Engineer: The target is mannose-6-phosphate isomerase from bacteria, possibly one domain of it. The binder is a nanobody, and both chains are numbered sequentially as shown.
Target sequence: MKEKMKKSNFNEDIVKLAQKNDYFRRVLLTTELSQLVVMSIQPGEDIGEETHDGIDQILSIVSGAGAAMIEGVTSPVKAGSVVVVPAGTRHNFVNTGKEPLKLYTVYAPPDHKDDTVHRTKADALTDPNEQHEE
Starting nanobody: QVQLQESGGGLVQAGGSLRLSCKASGIIFSITMMTWYRQAPGKERELVALIFSGGEAGTVDSVKGRFTISRDNVQNTVYLEMNNLKPEDTAVYYCNAIERGEPDQYWGQGTQVTVSS

Folding the sequences together gives this model.
Amino acid sequence: MKEKMKKSNFNEDIVKLAQKNDYFRRVLLTTELSQLVVMSIQPGEDIGEETHDGIDQILSIVSGAGAAMIEGVTSPVKAGSVVVVPAGTRHNFVNTGKEPLKLYTVYAPPDHKDDTVHRTKADALTDPNEQHEE
Amino acid sequence: QVQLQESGGGLVQAGGSLRLSCKASGIIFSITMMTWYRQAPGKERELVALIFSGGEAGTVDSVKGRFTISRDNVQNTVYLEMNNLKPEDTAVYYCNAIERGEPDQYWGQGTQVTVSS
């Protein structure tokens, strides 16, 4: 019975989960209308310039130092920063610090396949499931 | 050894222009993010602009439309074109380099920009 339902019952310490995550991208939970993901970005590494048609993204910085690049405006981000990227907005995020940039992000609706794990950015760039939008 | 040499600073009147350069050696420039920071007297060093090795670039809101960052991967040089300068732009400007995936950062010695009213 429970195996037929979506795994939407999630109540965790997201700061702790983001801090201990060392993967570039790890999907934690996917529901019909949203997706929770943790990321770890190495110094000088960016997530990649993207635009998500029909998908809002909320990104919260847990630790480290970085920059958000939103439609040509660059803003520093640090622990406690939240950035809201409305659908159709060109954006990127980069680690400008010495430590891994730890964050969690919510896509609404989901952007990645459920249970996606990318150990490195290189793995994300070569994942066939990421090469096709929908 | 990694060396970052800034140049092009100086004294300029408000509304004027300057072009800063930072020539890099001893790094793999083609995988290096280059950043300009500035530090005014008594203030923390702050981000001004950054540019990825592939050319994607950005500036902070306070200088957007006035400053432009660019790079020349043949000359291993990053530039900051500063137009319509204001007294609040007065600071020492530092170039910074981070090779992708490397924890170490490299800093130049800084170049003074002074904007008189």
């Amino acid at each position: 019975m429970k195996e037929k339902m979506k795994k939407s019952n999630f109540n965790e310490d997201i700061v702790k989960l983001a801090q201990k995550n060392d993967y570039f991208r790890r999907v934690l939970l996917t529901t019909e209308l949203s997706q929770l993901v943790v990321m770890s970005i190495q110094p000088g590494e960016d997530i990649g310039e993207e635009t998500h048609d029909g998908i809002d993204q909320i990104l919260s910085i847990v630790s480290g130092a970085g920059a958000a690049m939103i439609e040509g405006v660059t803003s520093p981000v640090k622990a406690g920063s939240v950035v809201v990227v409305p659908a159709g907005t060109r954006h990127n995020f980069v680690n400008t610090g010495k430590e891994p940039l730890k964050l969690y992000t919510v896509y609404a609706p989901p952007d990645h396949k459920d249970d996606t794990v990318h150990r490195t950015k290189a793995d994300a760039l070569t994942d066939p499931n990421e090469q096709h939008e929908e | 050894q990694v060396q970052l040499q800034e140049s092009g600073g100086g004294l300029v009147q408000a509304g004027g222009s300057l072009r800063l350069s930072c020539k890099a050696s001893g790094i793999i420039f083609s995988i290096t993010m280059m950043t300009w920071y500035r530090q005014a007297p008594g203030k923390e060093r702050e981000l001004v602009a950054l540019i990825f090795s592939g050319g994607e670039a950005g500036t902070v809101d306070s200088v957007k439309g006035r400053f432009t960052i660019s790079r020349d991967n043949v000359q291993n040089t990053v530039y900051l074109e500063m137009n319509n300068l204001k007294p609040e732009d007065t600071a020492v400007y530092y170039c910074n380099a981070i090779e992708r995936g490397e924890p170490d950062q490299y800093w130049g010695q800084g170049t003074q920009v002074t904007v008189s009213s």

Analyst: Structures and outcomes here are computed, not measured: every verdict on binding is a prediction that rests on a score for a modelled interface.

Engineer: Start with Glu56 to Ala, in CDR2. What does the calculation say?

Analyst: It ranks about level with the starting design, which stays the working design. The binder's Glu56 hydrogen-bonds to the target's Asn92 and rests against Glu49 and Met69, but its negative charge also sits close to Asp46 and Glu49. Ala56 makes no lasting contact. Perhaps losing the hydrogen bond is offset by relief from that like-charge crowding.

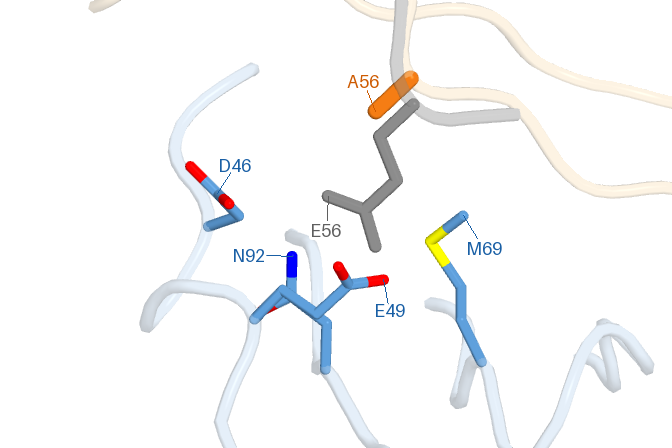
Glu56 to Ala, with the old side chain in gray, the new one in orange and the target's Asp46, Glu49, Met69 and Asn92 in blue. In every panel, a dashed line is a polar contact in that particular model; the discussion ignores those that don't recur across predictions.

Engineer: Next, a double mutation on the same background: Leu50 to Gln in CDR2 and Glu102 to Phe in CDR3. How does it fare?

Analyst: It underperforms in silico by a wide margin, so neither mutation is kept. Leu50 lies against the target's Met69 and Thr74, on neighboring strands, while Glu102 only grazes Pro43. With both changes, the model no longer places the binder with confidence, so there are no new contacts to read. Polar Gln may suit the oily surface around Met69 poorly, but the two mutations arrive together and the blame can't be divided.

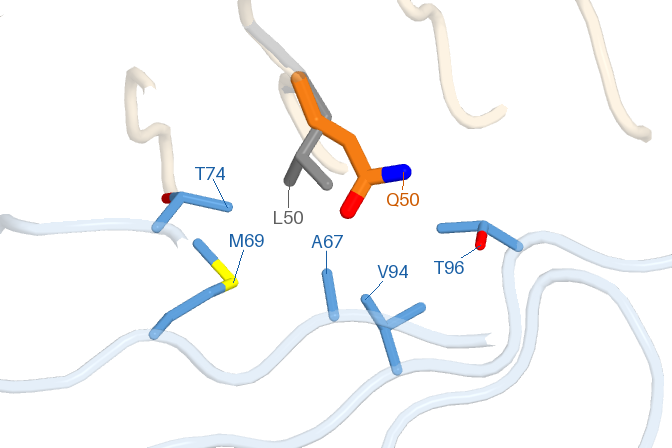
Leu50 to Gln, laid onto the earlier design's pose, with the target's Ala67, Met69, Thr74, Val94 and Thr96.

Engineer: What about Ile98 to Arg, in CDR3?

Analyst: The calculation strongly disfavors it, and Ile98 stays. In the working design, Ile98 nestles against the target's Pro43 and Gly44 in one loop and Thr96 in another. With Arg98 the predicted placement becomes unreliable. A likely reason is that a long, charged side chain is a poor replacement for an oily one in a spot with no acidic partner among those contacts.

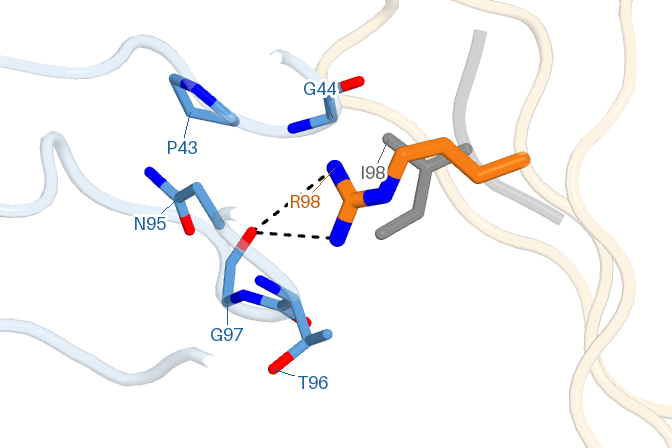
Ile98 to Arg, near the target's Pro43, Gly44, Asn95, Thr96 and Gly97.

Engineer: Now another pair: Met33 to Leu in CDR1 with Glu102 to Ser in CDR3. Does the ranking move?

Analyst: Yes, this design ranks higher and becomes the working design, carrying Leu33 and Ser102. Met33 touches the target's Val94 and Thr96; Leu33 instead leans on Gly44. Ser102 still only skims Pro43, as Glu102 did, while the binder's Arg100 gains contact with Glu45. Removing a negative charge near that acidic residue might help, but the pair is tested only together, so neither mutation can claim the gain.

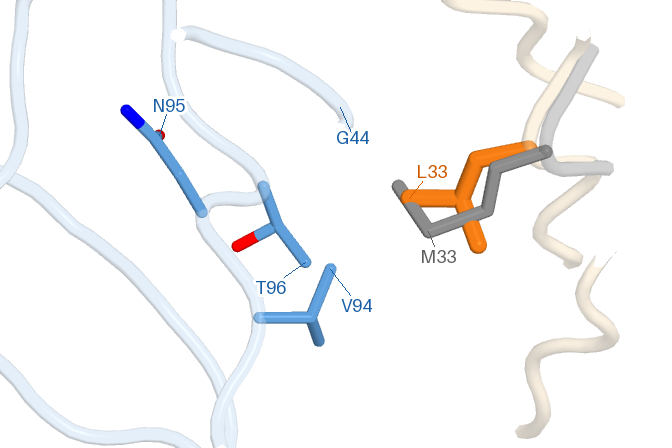
Met33 to Leu, with the target's Gly44, Val94, Asn95 and Thr96.

Engineer: On that background, Ser30 to Arg, also in CDR1. What happens?

Analyst: Computed binding goes up, and Arg30 joins the working design. Neither Ser30 nor Arg30 has a steady contact with the target. The visible change is nearby, where the side chain of the binder's Thr32 now hydrogen-bonds to the backbone of the target's Gly44. Whether that accounts for the gain is unclear; the contacts of residue 30 itself don't explain it.

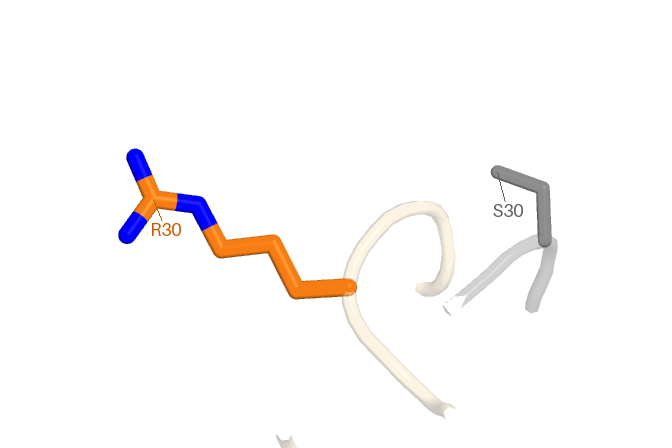
Ser30 to Arg, with the old binder laid onto the new pose and no target residue close enough to be drawn.

Engineer: Thr32 to Glu, then, two positions along in CDR1?

Analyst: That one is inferior by the score, so Thr32 stays. Its side-chain hydrogen bond to Gly44's backbone disappears, and Glu32 merely brushes Gly44. Gly44 is followed by Glu45 and Asp46, so an added negative charge is probably unwelcome beside this loop.

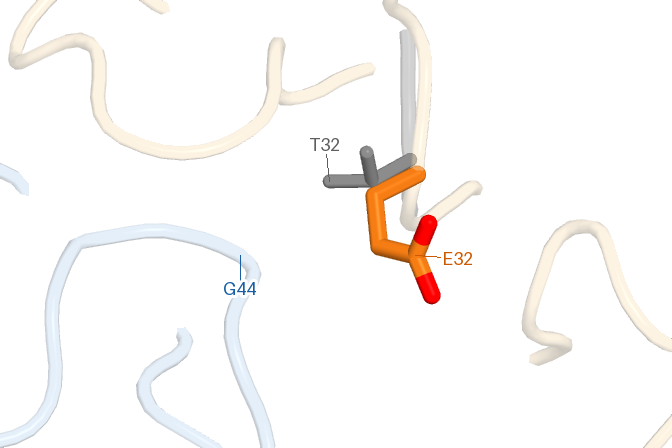
Thr32 to Glu, beside the target's Gly44.

Engineer: Back to CDR2: Phe52 to Leu. How is it judged?

Analyst: It outperforms the working design in silico and replaces it, so Leu52 is carried forward. Phe52 reaches the target's Asp46, Met69 and Val94; Leu52 keeps Asp46 and Val94 but gives up Met69. Meanwhile the binder's Leu50 picks up Val94, and Thr32 loses its hydrogen bond to Gly44. That loss evidently doesn't prevent a better ranking. One inference is that a smaller oily side chain still suits this patch while leaving more room for Leu50.

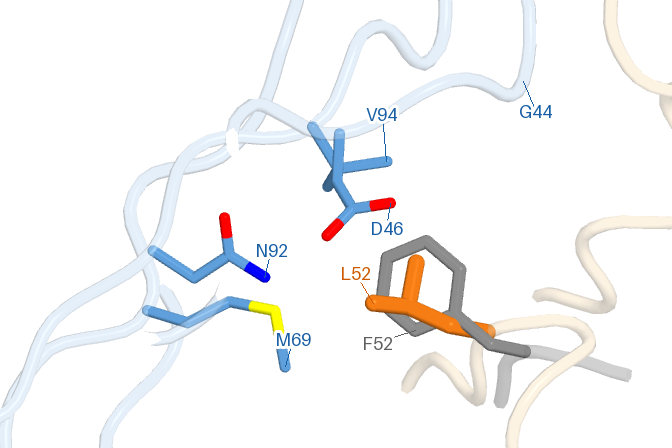
Phe52 to Leu, with the target's Gly44, Asp46, Met69, Asn92 and Val94.

Engineer: Gln105 to Ser, toward the end of CDR3?

Analyst: There is no real change in rank, and Gln105 is retained. Its side chain hydrogen-bonds to the backbone of the target's Thr96 and lies along Lys98. The shorter Ser105 keeps the Lys98 contact but not the hydrogen bond. The inference is that this bond adds little to predicted binding.

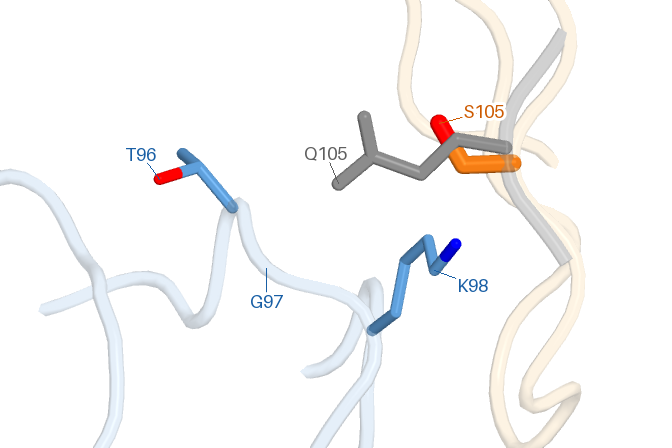
Gln105 to Ser, with the target's Thr96, Gly97 and Lys98.

Engineer: Leu33 to Val trims the CDR1 side chain that came in earlier. What is the effect?

Analyst: The score sees the two as near equals, so Leu33 remains. In the current model Leu33 touches the target's Gly44, Val94 and Thr96; Val33 keeps the first two and drops Thr96. Elsewhere, Leu52 regains Met69, Arg100 reaches Gly44, and Thr59 forms a backbone-to-backbone hydrogen bond with Gly72. Val is also oily, which probably explains why it is tolerated.

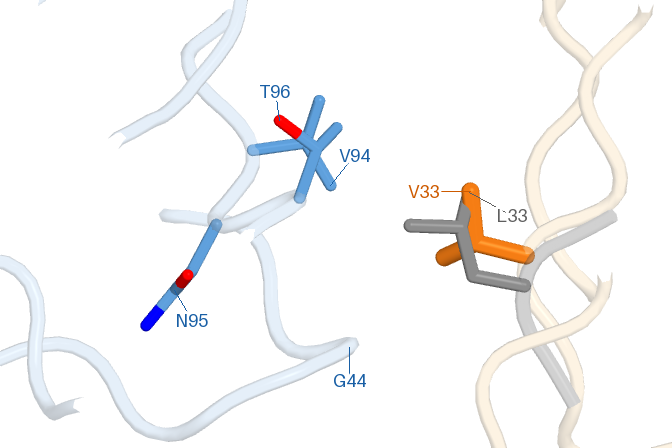
Leu33 to Val, with the target's Gly44, Val94, Asn95 and Thr96.

Engineer: And Pro103 to Ala, in CDR3?

Analyst: Computed binding stays about where it was, and the working design keeps Pro103. Pro103 has only glancing contact with the target's Pro43 and Lys98, and Ala103 keeps just the touch on Lys98. With so little contact at stake, a flat result is unsurprising.

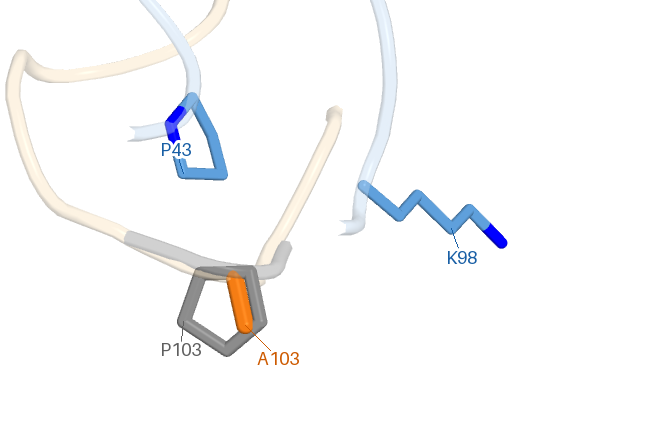
Pro103 to Ala, with the target's Pro43 and Lys98.

Engineer: Return to position 98, this time Ile98 to Met.

Analyst: This design ranks on a par with the working design, which is left unchanged. Met98 meets the same three target residues as Ile98: Pro43, Gly44 and Thr96. Around it, Leu33 lets go of Gly44 and Thr96 and Leu50 of Val94, while Leu47 gains Thr74 and Thr59 gains a backbone-to-backbone hydrogen bond with Gly72. Unlike Arg98, Met98 is uncharged and oily, which likely explains why it is accepted here.

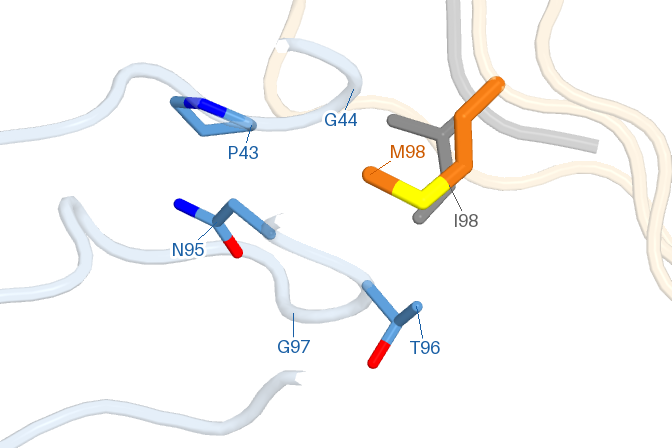
Ile98 to Met, with the target's Pro43, Gly44, Asn95, Thr96 and Gly97.

Engineer: Arg100 to Tyr swaps a charged CDR3 residue for an aromatic one. Which does the score prefer?

Analyst: Neither, to any meaningful degree, and Arg100 stays. Arg100 lies against the target's Glu45, an opposite charge. Tyr100 keeps that contact and adds a hydrogen bond to Glu45. Thr32 also recovers its bond to Gly44's backbone, though Leu50 loses Val94. A plausible reading is that Tyr's hydrogen bond makes up for the lost charge attraction.

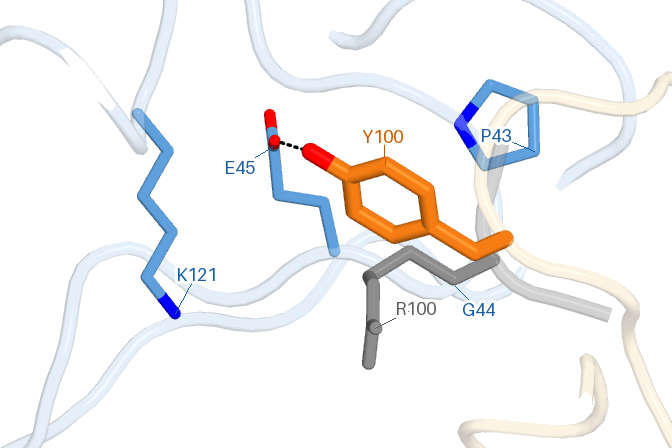
Arg100 to Tyr, with the target's Pro43, Gly44, Glu45 and Lys121.

Engineer: Leu50 to Phe keeps CDR2's position 50 oily but makes it larger. Does the extra size pay?

Analyst: No, it ranks far lower, and Leu50 is kept. Leu50 touches the target's Met69, Thr74 and Val94; Phe50 touches all three plus Ala67 and Thr96. Tyr37 and Lys64 also gain side-chain hydrogen bonds to the backbone of Thr96 and Gly72, and Ile98 gains Gly97. Against that, Glu56 loses its contacts with Glu49 and Asn92, and Thr59 loses its backbone-to-backbone hydrogen bond with Thr74. Phe's bulk may be pushing CDR2 out of a good fit, so more contacts need not mean better predicted binding.

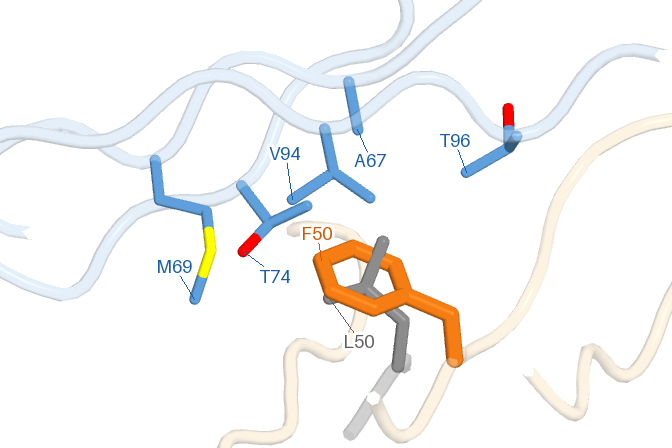
Leu50 to Phe, with the target's Ala67, Met69, Thr74, Val94 and Thr96.

Engineer: Same position, different chemistry: Leu50 to Lys?

Analyst: It is heavily disfavored by the calculation, so Leu50 holds its place. The contacts with Met69, Thr74 and Val94 give way to a model without a trustworthy placement. The probable reason is that a positive charge is costly against a surface shaped largely by oily side chains.

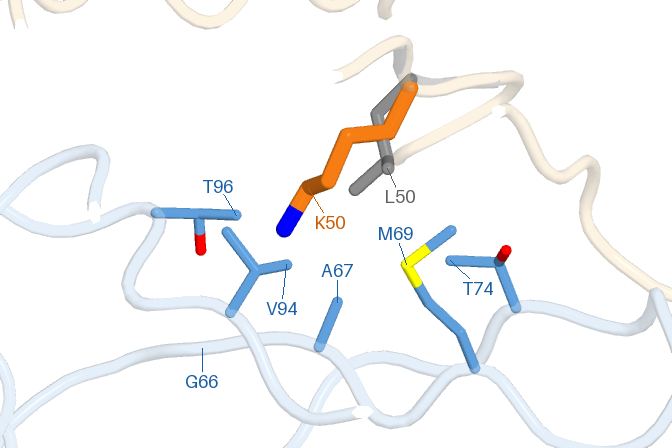
Leu50 to Lys, laid onto the earlier design's pose, with the target's Gly66, Ala67, Met69, Thr74, Val94 and Thr96.

Engineer: Thr59 to Ser, at the far end of CDR2?

Analyst: The two are nearly indistinguishable by the score, and Thr59 stays. Both residues form the backbone-to-backbone hydrogen bond with the target's Thr74. With Ser59, Lys64 also touches Gly72 and hydrogen-bonds to its backbone. Because the bond at position 59 doesn't involve the side chain, a small trim there would be expected to matter little.

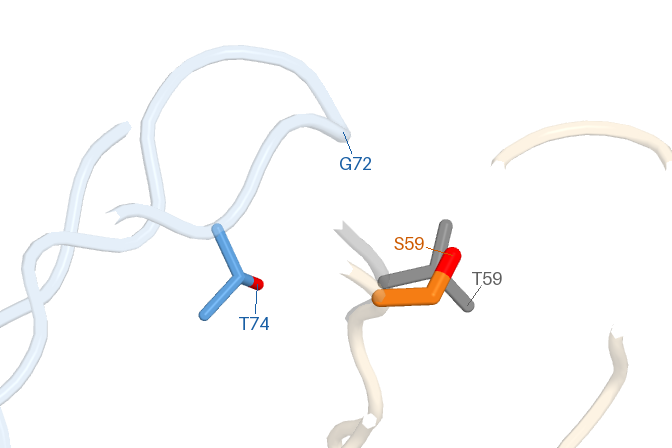
Thr59 to Ser, with the target's Gly72 and Thr74.

Engineer: So which design stands as the overall best, and what does it carry?

Analyst: It is the starting nanobody with four mutations: Ser30 to Arg, Met33 to Leu, Phe52 to Leu and Glu102 to Ser. It ranks far higher than the start, with a confidently modelled interface.
Best design: QVQLQESGGGLVQAGGSLRLSCKASGIIFRITLMTWYRQAPGKERELVALILSGGEAGTVDSVKGRFTISRDNVQNTVYLEMNNLKPEDTAVYYCNAIERGSPDQYWGQGTQVTVSS

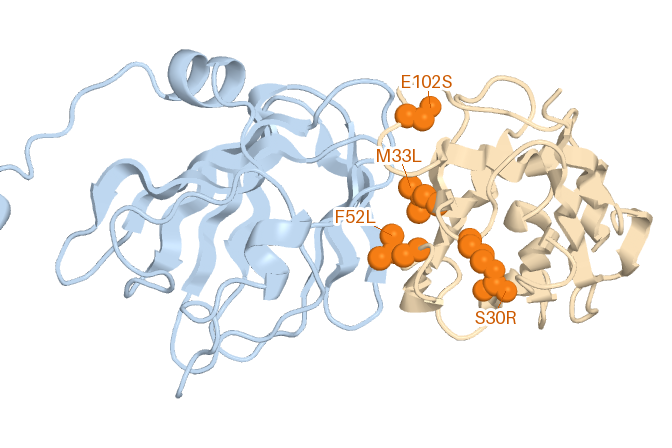
The whole complex of the best design, with the target in pale blue, the binder in pale orange and the side chains that differ from the start as orange spheres.

Engineer: What does this target want from a binder?

Analyst: The predictions favor an oily core of well-judged size, set against the target's Met69, Thr74 and Val94 and the loop residues Pro43, Gly44 and Thr96. Position 50 is the most demanding: Leu is favored, while Phe and Lys each cost a great deal, and Gln fails too, though only alongside Phe102. Position 98 needs an uncharged, oily side chain; Ile and Met serve equally, and Arg does not. At 52, Leu is preferred to Phe. At 33, Leu and Val rank alike, but Leu's advantage over Met is unproven because it arrives with Ser102.

Around that core, charge matters. Near the target's Glu45, position 100 accepts Arg or Tyr. Position 32 favors Thr over Glu beside the same acidic loop. Arg30 helps in the predictions for reasons the contacts leave open.

Other positions are forgiving: Ala56, Ser59, Ala103 and Ser105 all rank about level with the residues they replace. The things to avoid are charge within the oily core, extra bulk at position 50, new negative charge near Gly44, and the assumption that more contacts always mean stronger predicted binding.